Engineer: The target is a YncE family protein from Enterobacteriaceae, possibly a single domain of it: MKVPQAQGATDIARDPQTGRLYVASQETNNVVVLDADGKVLADTYIGAGGVSVVWDPLTSQVFAATRAGGTVAVLNKDGKLVANIPMDNTPNNLSAGPDGAVYLVSMYGTTGDKVQTGSVTKITAQK

The starting design is a 70-residue minibinder: LPPLPEDAISPEDLSPEDLAAMQYDPEKGELIVGGRRFRVVAVREVVIDGFRVLDVRLELIEVLSEEEAQ

The two are predicted to dock like this:
Amino acid sequence: MKVPQAQGATDIARDPQTGRLYVASQETNNVVVLDADGKVLADTYIGAGGVSVVWDPLTSQVFAATRAGGTVAVLNKDGKLVANIPMDNTPNNLSAGPDGAVYLVSMYGTTGDKVQTGSVTKITAQK
Amino acid sequence: LPPLPEDAISPEDLSPEDLAAMQYDPEKGELIVGGRRFRVVAVREVVIDGFRVLDVRLELIEVLSEEEAQ
Repeated sequence: MKVPQAQGATDIARDPQTGRLYVASQETNNVVVLDADGKVLADTYIGAGGVSVVWDPLTSQVFAATRAGGTVAVLNKDGKLVANIPMDNTPNNLSAGPDGAVYLVSMYGTTGDKVQTGSVTKITAQK
Repeated sequence: LPPLPEDAISPEDLSPEDLAAMQYDPEKGELIVGGRRFRVVAVREVVIDGFRVLDVRLELIEVLSEEEAQ
């Protein structure tokens, strides 16, 4: 089934409790929420170049990284934007950790001095 | 999008399994993750919109062989 609201989809996360899908898109710059039958429930702008999305089962939140936008967007289970966290590096890949934290890998770059640098960022909901 | 160097970490380089196996040596200031050894060059922690964000800036030291990564 084609979802025209999500062009250039780069990653999909799934909530196993509801069967909802969260689709991050590079061309349309959004997260689309689908129910288990493929019906669009939400369409939320997150920033330029969605490249990674994860579902965090401990917080029931969705995290999506934008490469050109330079952010991690946080949405609730219904697709409402909760936060848009700016990053210093270029976000690449998100992983949900077993502790309820979400980890971001940002791209290594090289400069004129040839030092390869990057980051690992741990994002945790504050109690 | 900025071009990647040939040895850049790809968007899928770190799995949940890699994160669970992550090793930090505080005496040397080194982190081993995803089959690579890194020097920790900066650590920054901020709270943004109710999220604690721990940002660890890394410089790559080496790519480990399978023996070294075990």

Where do they meet?

Analyst: All structures and binding outcomes here come from computation, not measurement. The binder's fourth strand lies along the target's Gly118 to Thr124 strand, joined by backbone hydrogen bonds. Binder Phe51 sits among the target's Phe63, Val74, Ala83, Ile85, Ile123 and Ala125, while the binder's early loop and first helix reach toward the target's Tyr103, Val105 and Met107.

Engineer: The first mutant combines Pro11Lys, Leu19Ala, Val53Ile and Arg57Ala. What happens?

Analyst: Binder Leu19 rests on target Tyr103 and binder Val53 on target Ile85, while Pro11 and Arg57 only graze the surface. The mutant ranks about level with the start, which remains the running best. Lys11 forms a salt bridge with target Asp11, Ala19 still touches Tyr103, and Ile53 also reaches target Ile123. The added contacts bring no net gain.

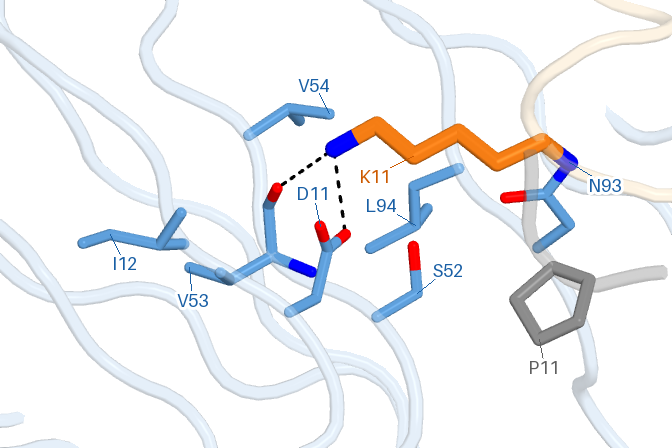
Pro11Lys near target Asp11, Val53 and Asn93, with the old binder laid onto the new pose, the old side chain gray, the new one orange and target residues blue. The close-ups each come from a single predicted structure, whose polar contacts are dashed; a bond that most other predictions lack is treated as absent in the text.

Engineer: What about Leu19Met alone, at that helix contact with target Tyr103?

Analyst: The ranking is essentially unchanged. Met19 keeps Tyr103 and adds target Val120, while binder Leu14 loses a backbone hydrogen bond to target Ser95. With alanine also tolerated in the previous mutant, this position seems flexible about size.

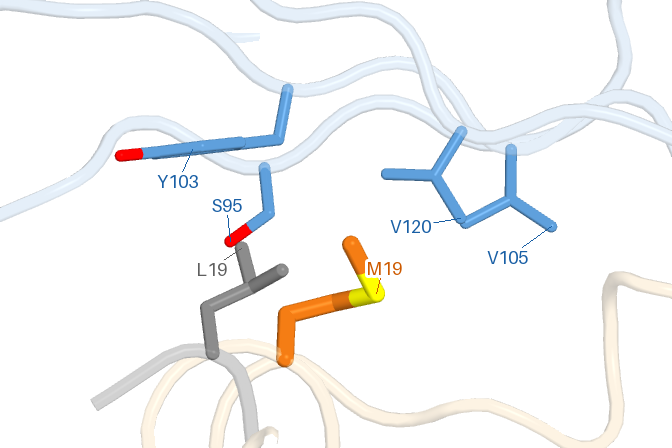
Leu19Met beside target Tyr103, Val105 and Val120.

Engineer: And Leu4Lys, where the binder's loop leans on target Met107?

Analyst: It ranks much the same. Lys4 hardly reaches Met107, so that hydrophobic contact probably contributes little.

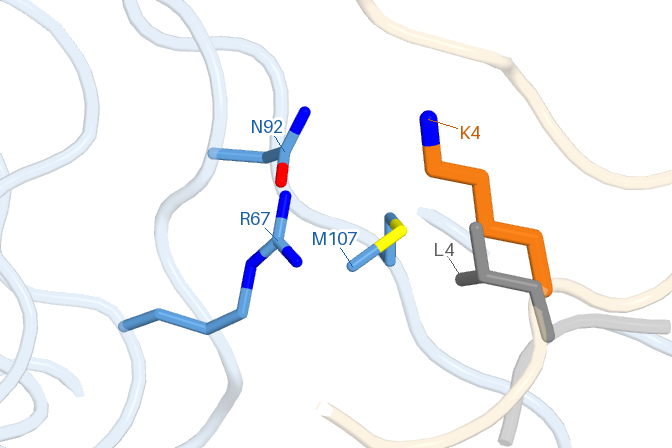
Leu4Lys with target Arg67, Asn92 and Met107.

Engineer: How do Glu12Thr, Arg52Leu, Leu58Ser and Leu60Thr fare together?

Analyst: Glu12, in the loop, skims target Asn93. The others pair through their backbones with target Thr124, Gly118 and Gln116, and Leu58 also covers target Val120. This mutant ranks lower. The backbone bonds survive and Leu52 touches target Gln126, but Ser58 leaves Val120 and binder Leu14 loses its contacts. Removing hydrophobic cover from Val120 may be the cost, though no change is isolated.

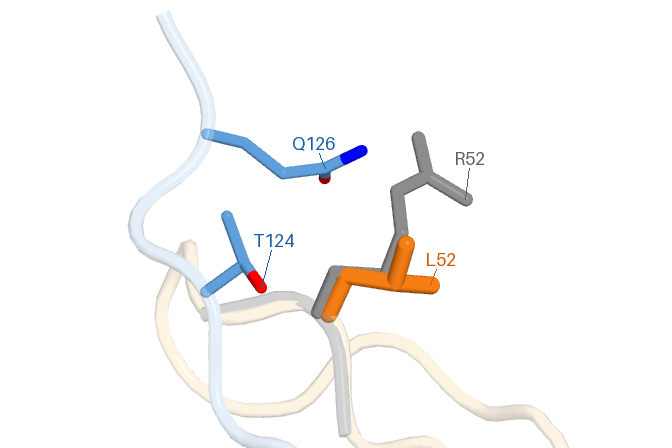
Arg52Leu beside target Thr124 and Gln126.

Engineer: What does Phe51Glu do, in the pocket around target Val74, Ile85 and Ile123?

Analyst: It ranks far lower, and the model cannot place the binder with confidence. The likely reason is that a carboxylate gives up its water on entering a nonpolar pocket, and cannot replace the ring's packing.

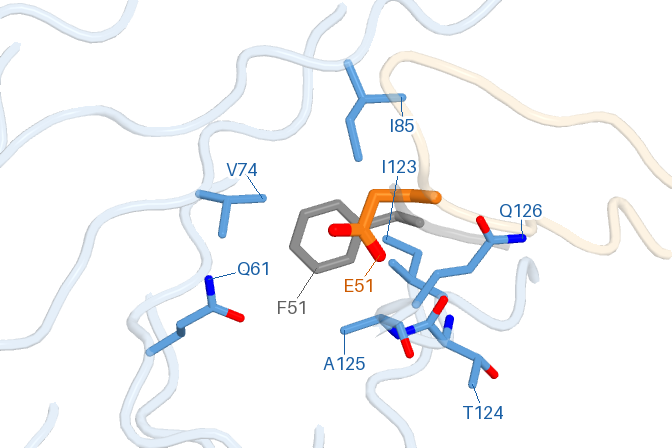
Phe51Glu with target Val74, Ile85, Ile123 and Ala125.

Engineer: Next come Asp7Ser, Leu14Asn, Leu54Val and Arg57Lys.

Analyst: Binder Leu14 contacts target Ser95 and Val105, Leu54 pairs with target Lys122, and Asp7 and Arg57 are marginal. The mutant ties, roughly, with the running best. Asn14 gives up the leucine's contacts, Val54 keeps the backbone bond, and Lys57 gains a salt bridge to target Asp88. Gains and losses may cancel, or each may matter little.

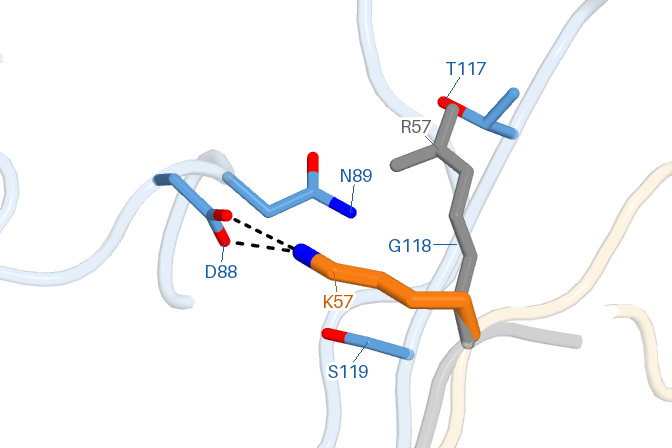
Arg57Lys near target Asp88, Gly118 and Ser119.

Engineer: Val41, on the binder's third strand, has no steady contact with the target. What comes of Val41Leu?

Analyst: It ranks higher and becomes the running best. Leu41 only brushes target Thr117, but binder Leu19 now also reaches target Val105 and Val120, and binder Pro16 meets target Ser95 as Leu14 loses its bond there. The larger side chain may help indirectly, by adjusting how the helix sits.

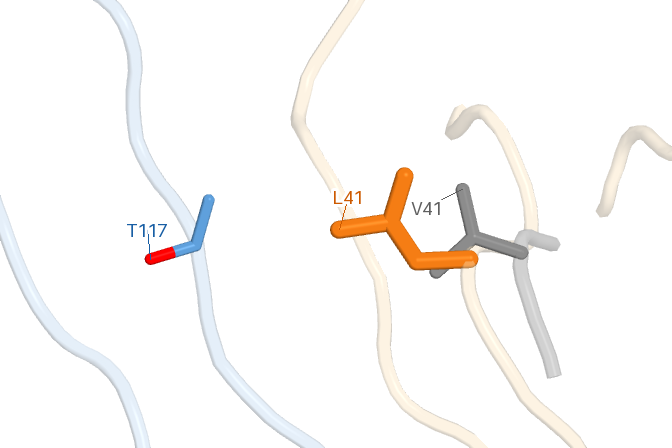
Val41Leu next to target Thr117.

Engineer: In that design, binder Pro11 lies against target Asn92 and Asn93. What about Pro11Ile?

Analyst: The mutant ranks lower. The pose shifts, Ile11 lands on target Gly118, and the binder's helix loses contact with target Val105, Pro98 and Asp99. In this background, proline may help hold the loop and helix in place.

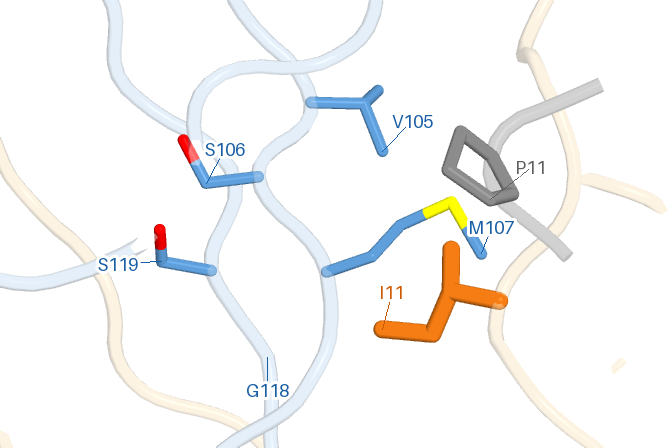
Pro11Ile near target Val105, Met107 and Gly118, with the old binder laid onto the new pose.

Engineer: Suppose the changes are Asp7Ser, Pro11Leu, Phe51Tyr and Leu58Phe.

Analyst: Here Asp7 makes a backbone hydrogen bond to target Gln116, Pro11 touches the two asparagines, Phe51 fills the pocket and Leu58 covers target Val120. The combination ranks lower. Ser7 loses its bond, Leu11 moves to target Val105, and Phe58 spreads over target Gly118 to Val120. Tyr51 keeps the pocket contacts and adds a hydrogen bond to target Gln61. The loop changes could be responsible, so tyrosine cannot be judged separately.

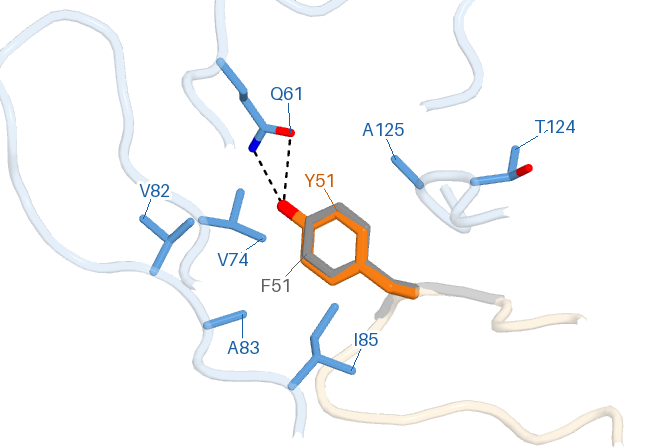
Phe51Tyr among target Gln61, Val74, Ala83 and Ile85.

Engineer: Asp18 sits in the binder's helix, with no steady target contact. Does Asp18Glu matter?

Analyst: It does, ranking lower. Glu18 makes no steady contact either, but neighboring Leu19 loses target Val105 and Val120, and Pro11 loses target Asn92. The effect looks indirect, and the contacts don't reveal its cause.

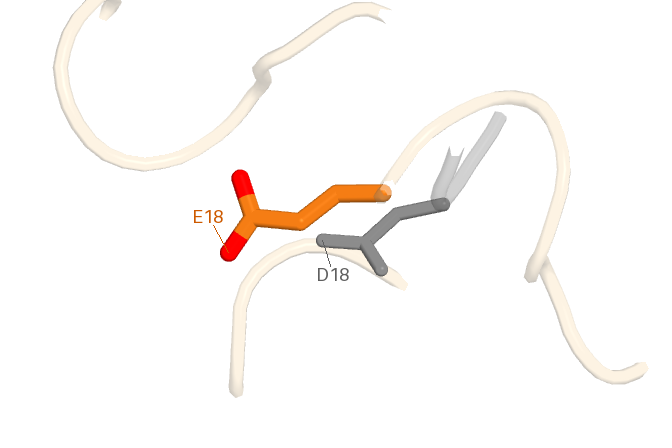
Asp18Glu, with no target residue close enough to be drawn.

Engineer: And Val53Tyr, where the binder's valine rests on target Ile85?

Analyst: That one ranks far lower. Tyr53 touches target Thr121 and Ile123 as well as Ile85, yet binder Leu19 comes away from target Val105 and Val120. Isoleucine was tolerated here in a combination, so the bulky ring probably crowds the interface and disturbs the binder's seating.

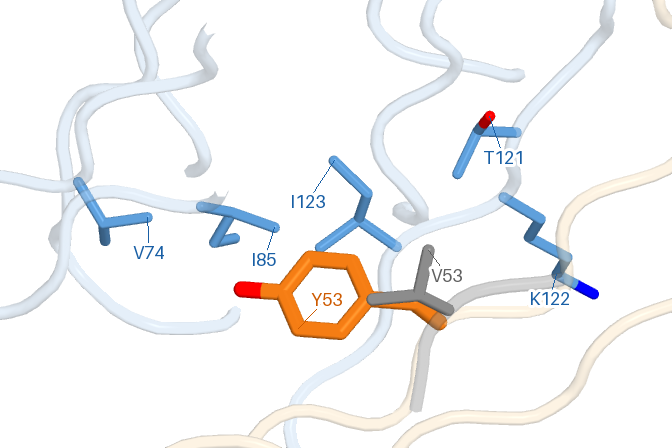
Val53Tyr beside target Ile85, Thr121 and Ile123.

Engineer: How does Phe51Leu do in the nonpolar pocket that the ring occupies?

Analyst: It ranks lower. Leu51 holds target Val74 and Ile123 but misses Phe63, Ala83, Ile85 and Ala125, and some helix contacts disappear too. Hydrophobicity alone seems insufficient; the pocket apparently needs the ring's size and shape.

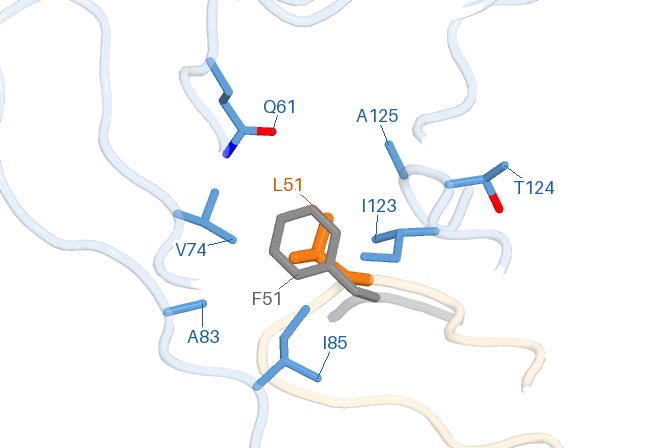
Phe51Leu with target Val74, Ala83, Ile85 and Ile123.

Engineer: Binder Val47 touches target Gln126. What does Val47Met give?

Analyst: A lower rank. Met47 still touches Gln126, while the helix loses target Val105 and Asp99. Valine's branched side chain may suit the binder's third strand better, but the local contacts don't explain the result.

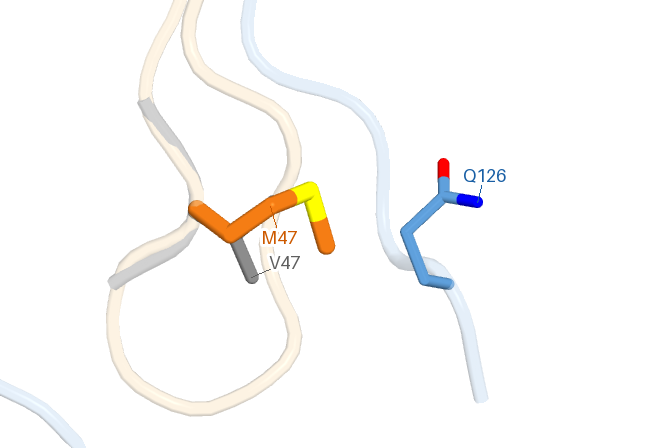
Val47Met beside target Gln126.

Engineer: Now take Pro11Ile, Val43Met, Asp55Asn and Ala69Leu together.

Analyst: Pro11 lies on target Asn92 and Asn93, and Val43 and Ala69 have no steady contacts. Binder Asp55 hydrogen-bonds to target Thr121 but sits near target Asp88, another negative charge. This mutant ranks higher, and all its changes enter the running best. Asn55 keeps the hydrogen bond without the repulsion. Ile11 takes over target Val105 from Leu14 and Leu19, while Met43 and Leu69 remain off the interface. Since Pro11Ile alone ranked lower, its companions evidently matter. Charge relief is a plausible explanation, though never tested by itself.

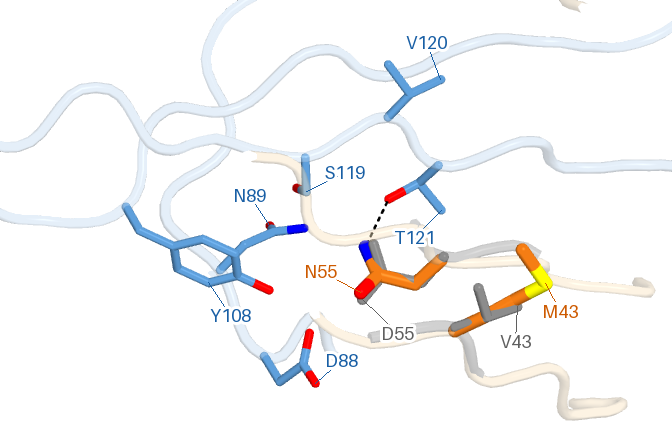
Asp55Asn and Val43Met, with target Asp88, Ser119 and Thr121.

Engineer: What about Ala20Val with Arg52Phe?

Analyst: Binder Ala20 nestles against target Pro98, Asp99 and Tyr103, and Arg52 pairs with target Thr124. The mutant ranks lower. Both new residues keep those contacts, and binder Ile48 gains target Pro86, so the contacts offer no clear cause. Valine suits helices less well than alanine, and both mutants replacing Arg52 with a hydrophobic residue rank lower, but neither change is isolated.

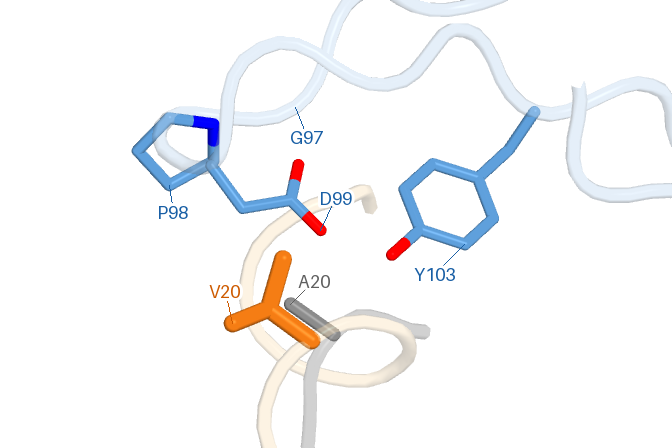
Ala20Val against target Pro98, Asp99 and Tyr103.

Engineer: And Ser10Gly with Val56Tyr?

Analyst: Ser10 has no steady target contact, and Val56 pairs through its backbone with target Val120. This mutant ranks higher and becomes the running best. Tyr56 keeps that bond, and Gly10 stays clear of the target. The gains lie elsewhere: binder Asp7 and Ile11 reach target Met107, and binder Met22 meets target Lys122. Glycine may let the loop settle, or tyrosine may alter the binder's own packing; the two cannot be separated.

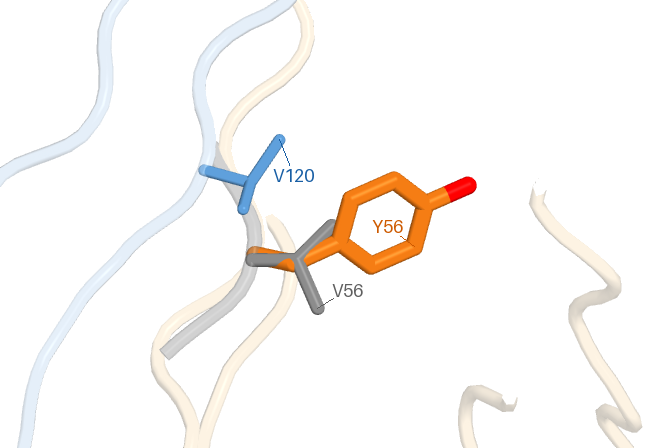
Val56Tyr beside target Val120.

Engineer: Which design is best overall?

Analyst: That last one, carrying Ser10Gly, Pro11Ile, Val41Leu, Val43Met, Asp55Asn, Val56Tyr and Ala69Leu. It ranks far higher than the start, with a confidently predicted interface. Its sequence is: LPPLPEDAIGIEDLSPEDLAAMQYDPEKGELIVGGRRFRVLAMREVVIDGFRVLNYRLELIEVLSEEELQ

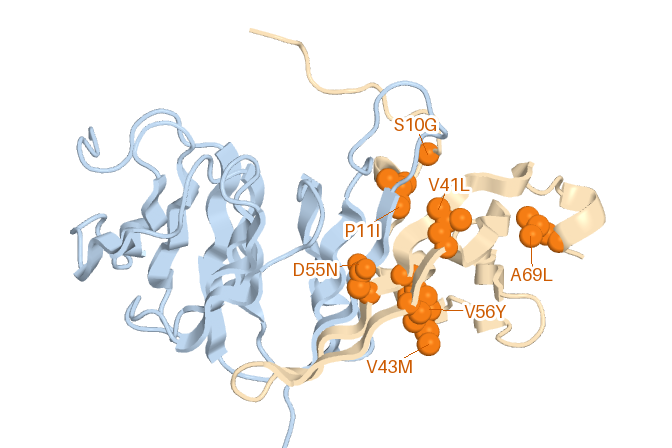
The final complex, with the target pale blue, the binder pale orange and side chains that differ from the start as orange spheres.

Engineer: So what does this target want from a binder?

Analyst: The predictions favor a strand paired along the target's exposed edge, with binder positions 50, 52, 54, 56 and 58 bonding through their backbones to target Gln126, Thr124, Lys122, Val120 and Gly118. They favor phenylalanine at 51 to fill the nonpolar pocket, and a compact branched side chain at 53 against target Ile85.

Less firmly, they favor leucine at 58 over target Val120, and neutral asparagine at 55 bonding to target Thr121, while binder Arg44 forms a salt bridge with target Asp88. In the best design, binder Ile11 and Leu19 cover the hydrophobic patch of target Tyr103, Val105, Met107 and Val120, although isoleucine's value depends on the other changes. Leucine at 41 helps, probably indirectly.

They disfavor a negative charge or a smaller side chain at 51, a bulky ring at 53, methionine at 47 and glutamate at 18. Extra local contacts alone do not predict tighter binding, and several lower-ranked mutants keep theirs while the binder's helix loses contact elsewhere.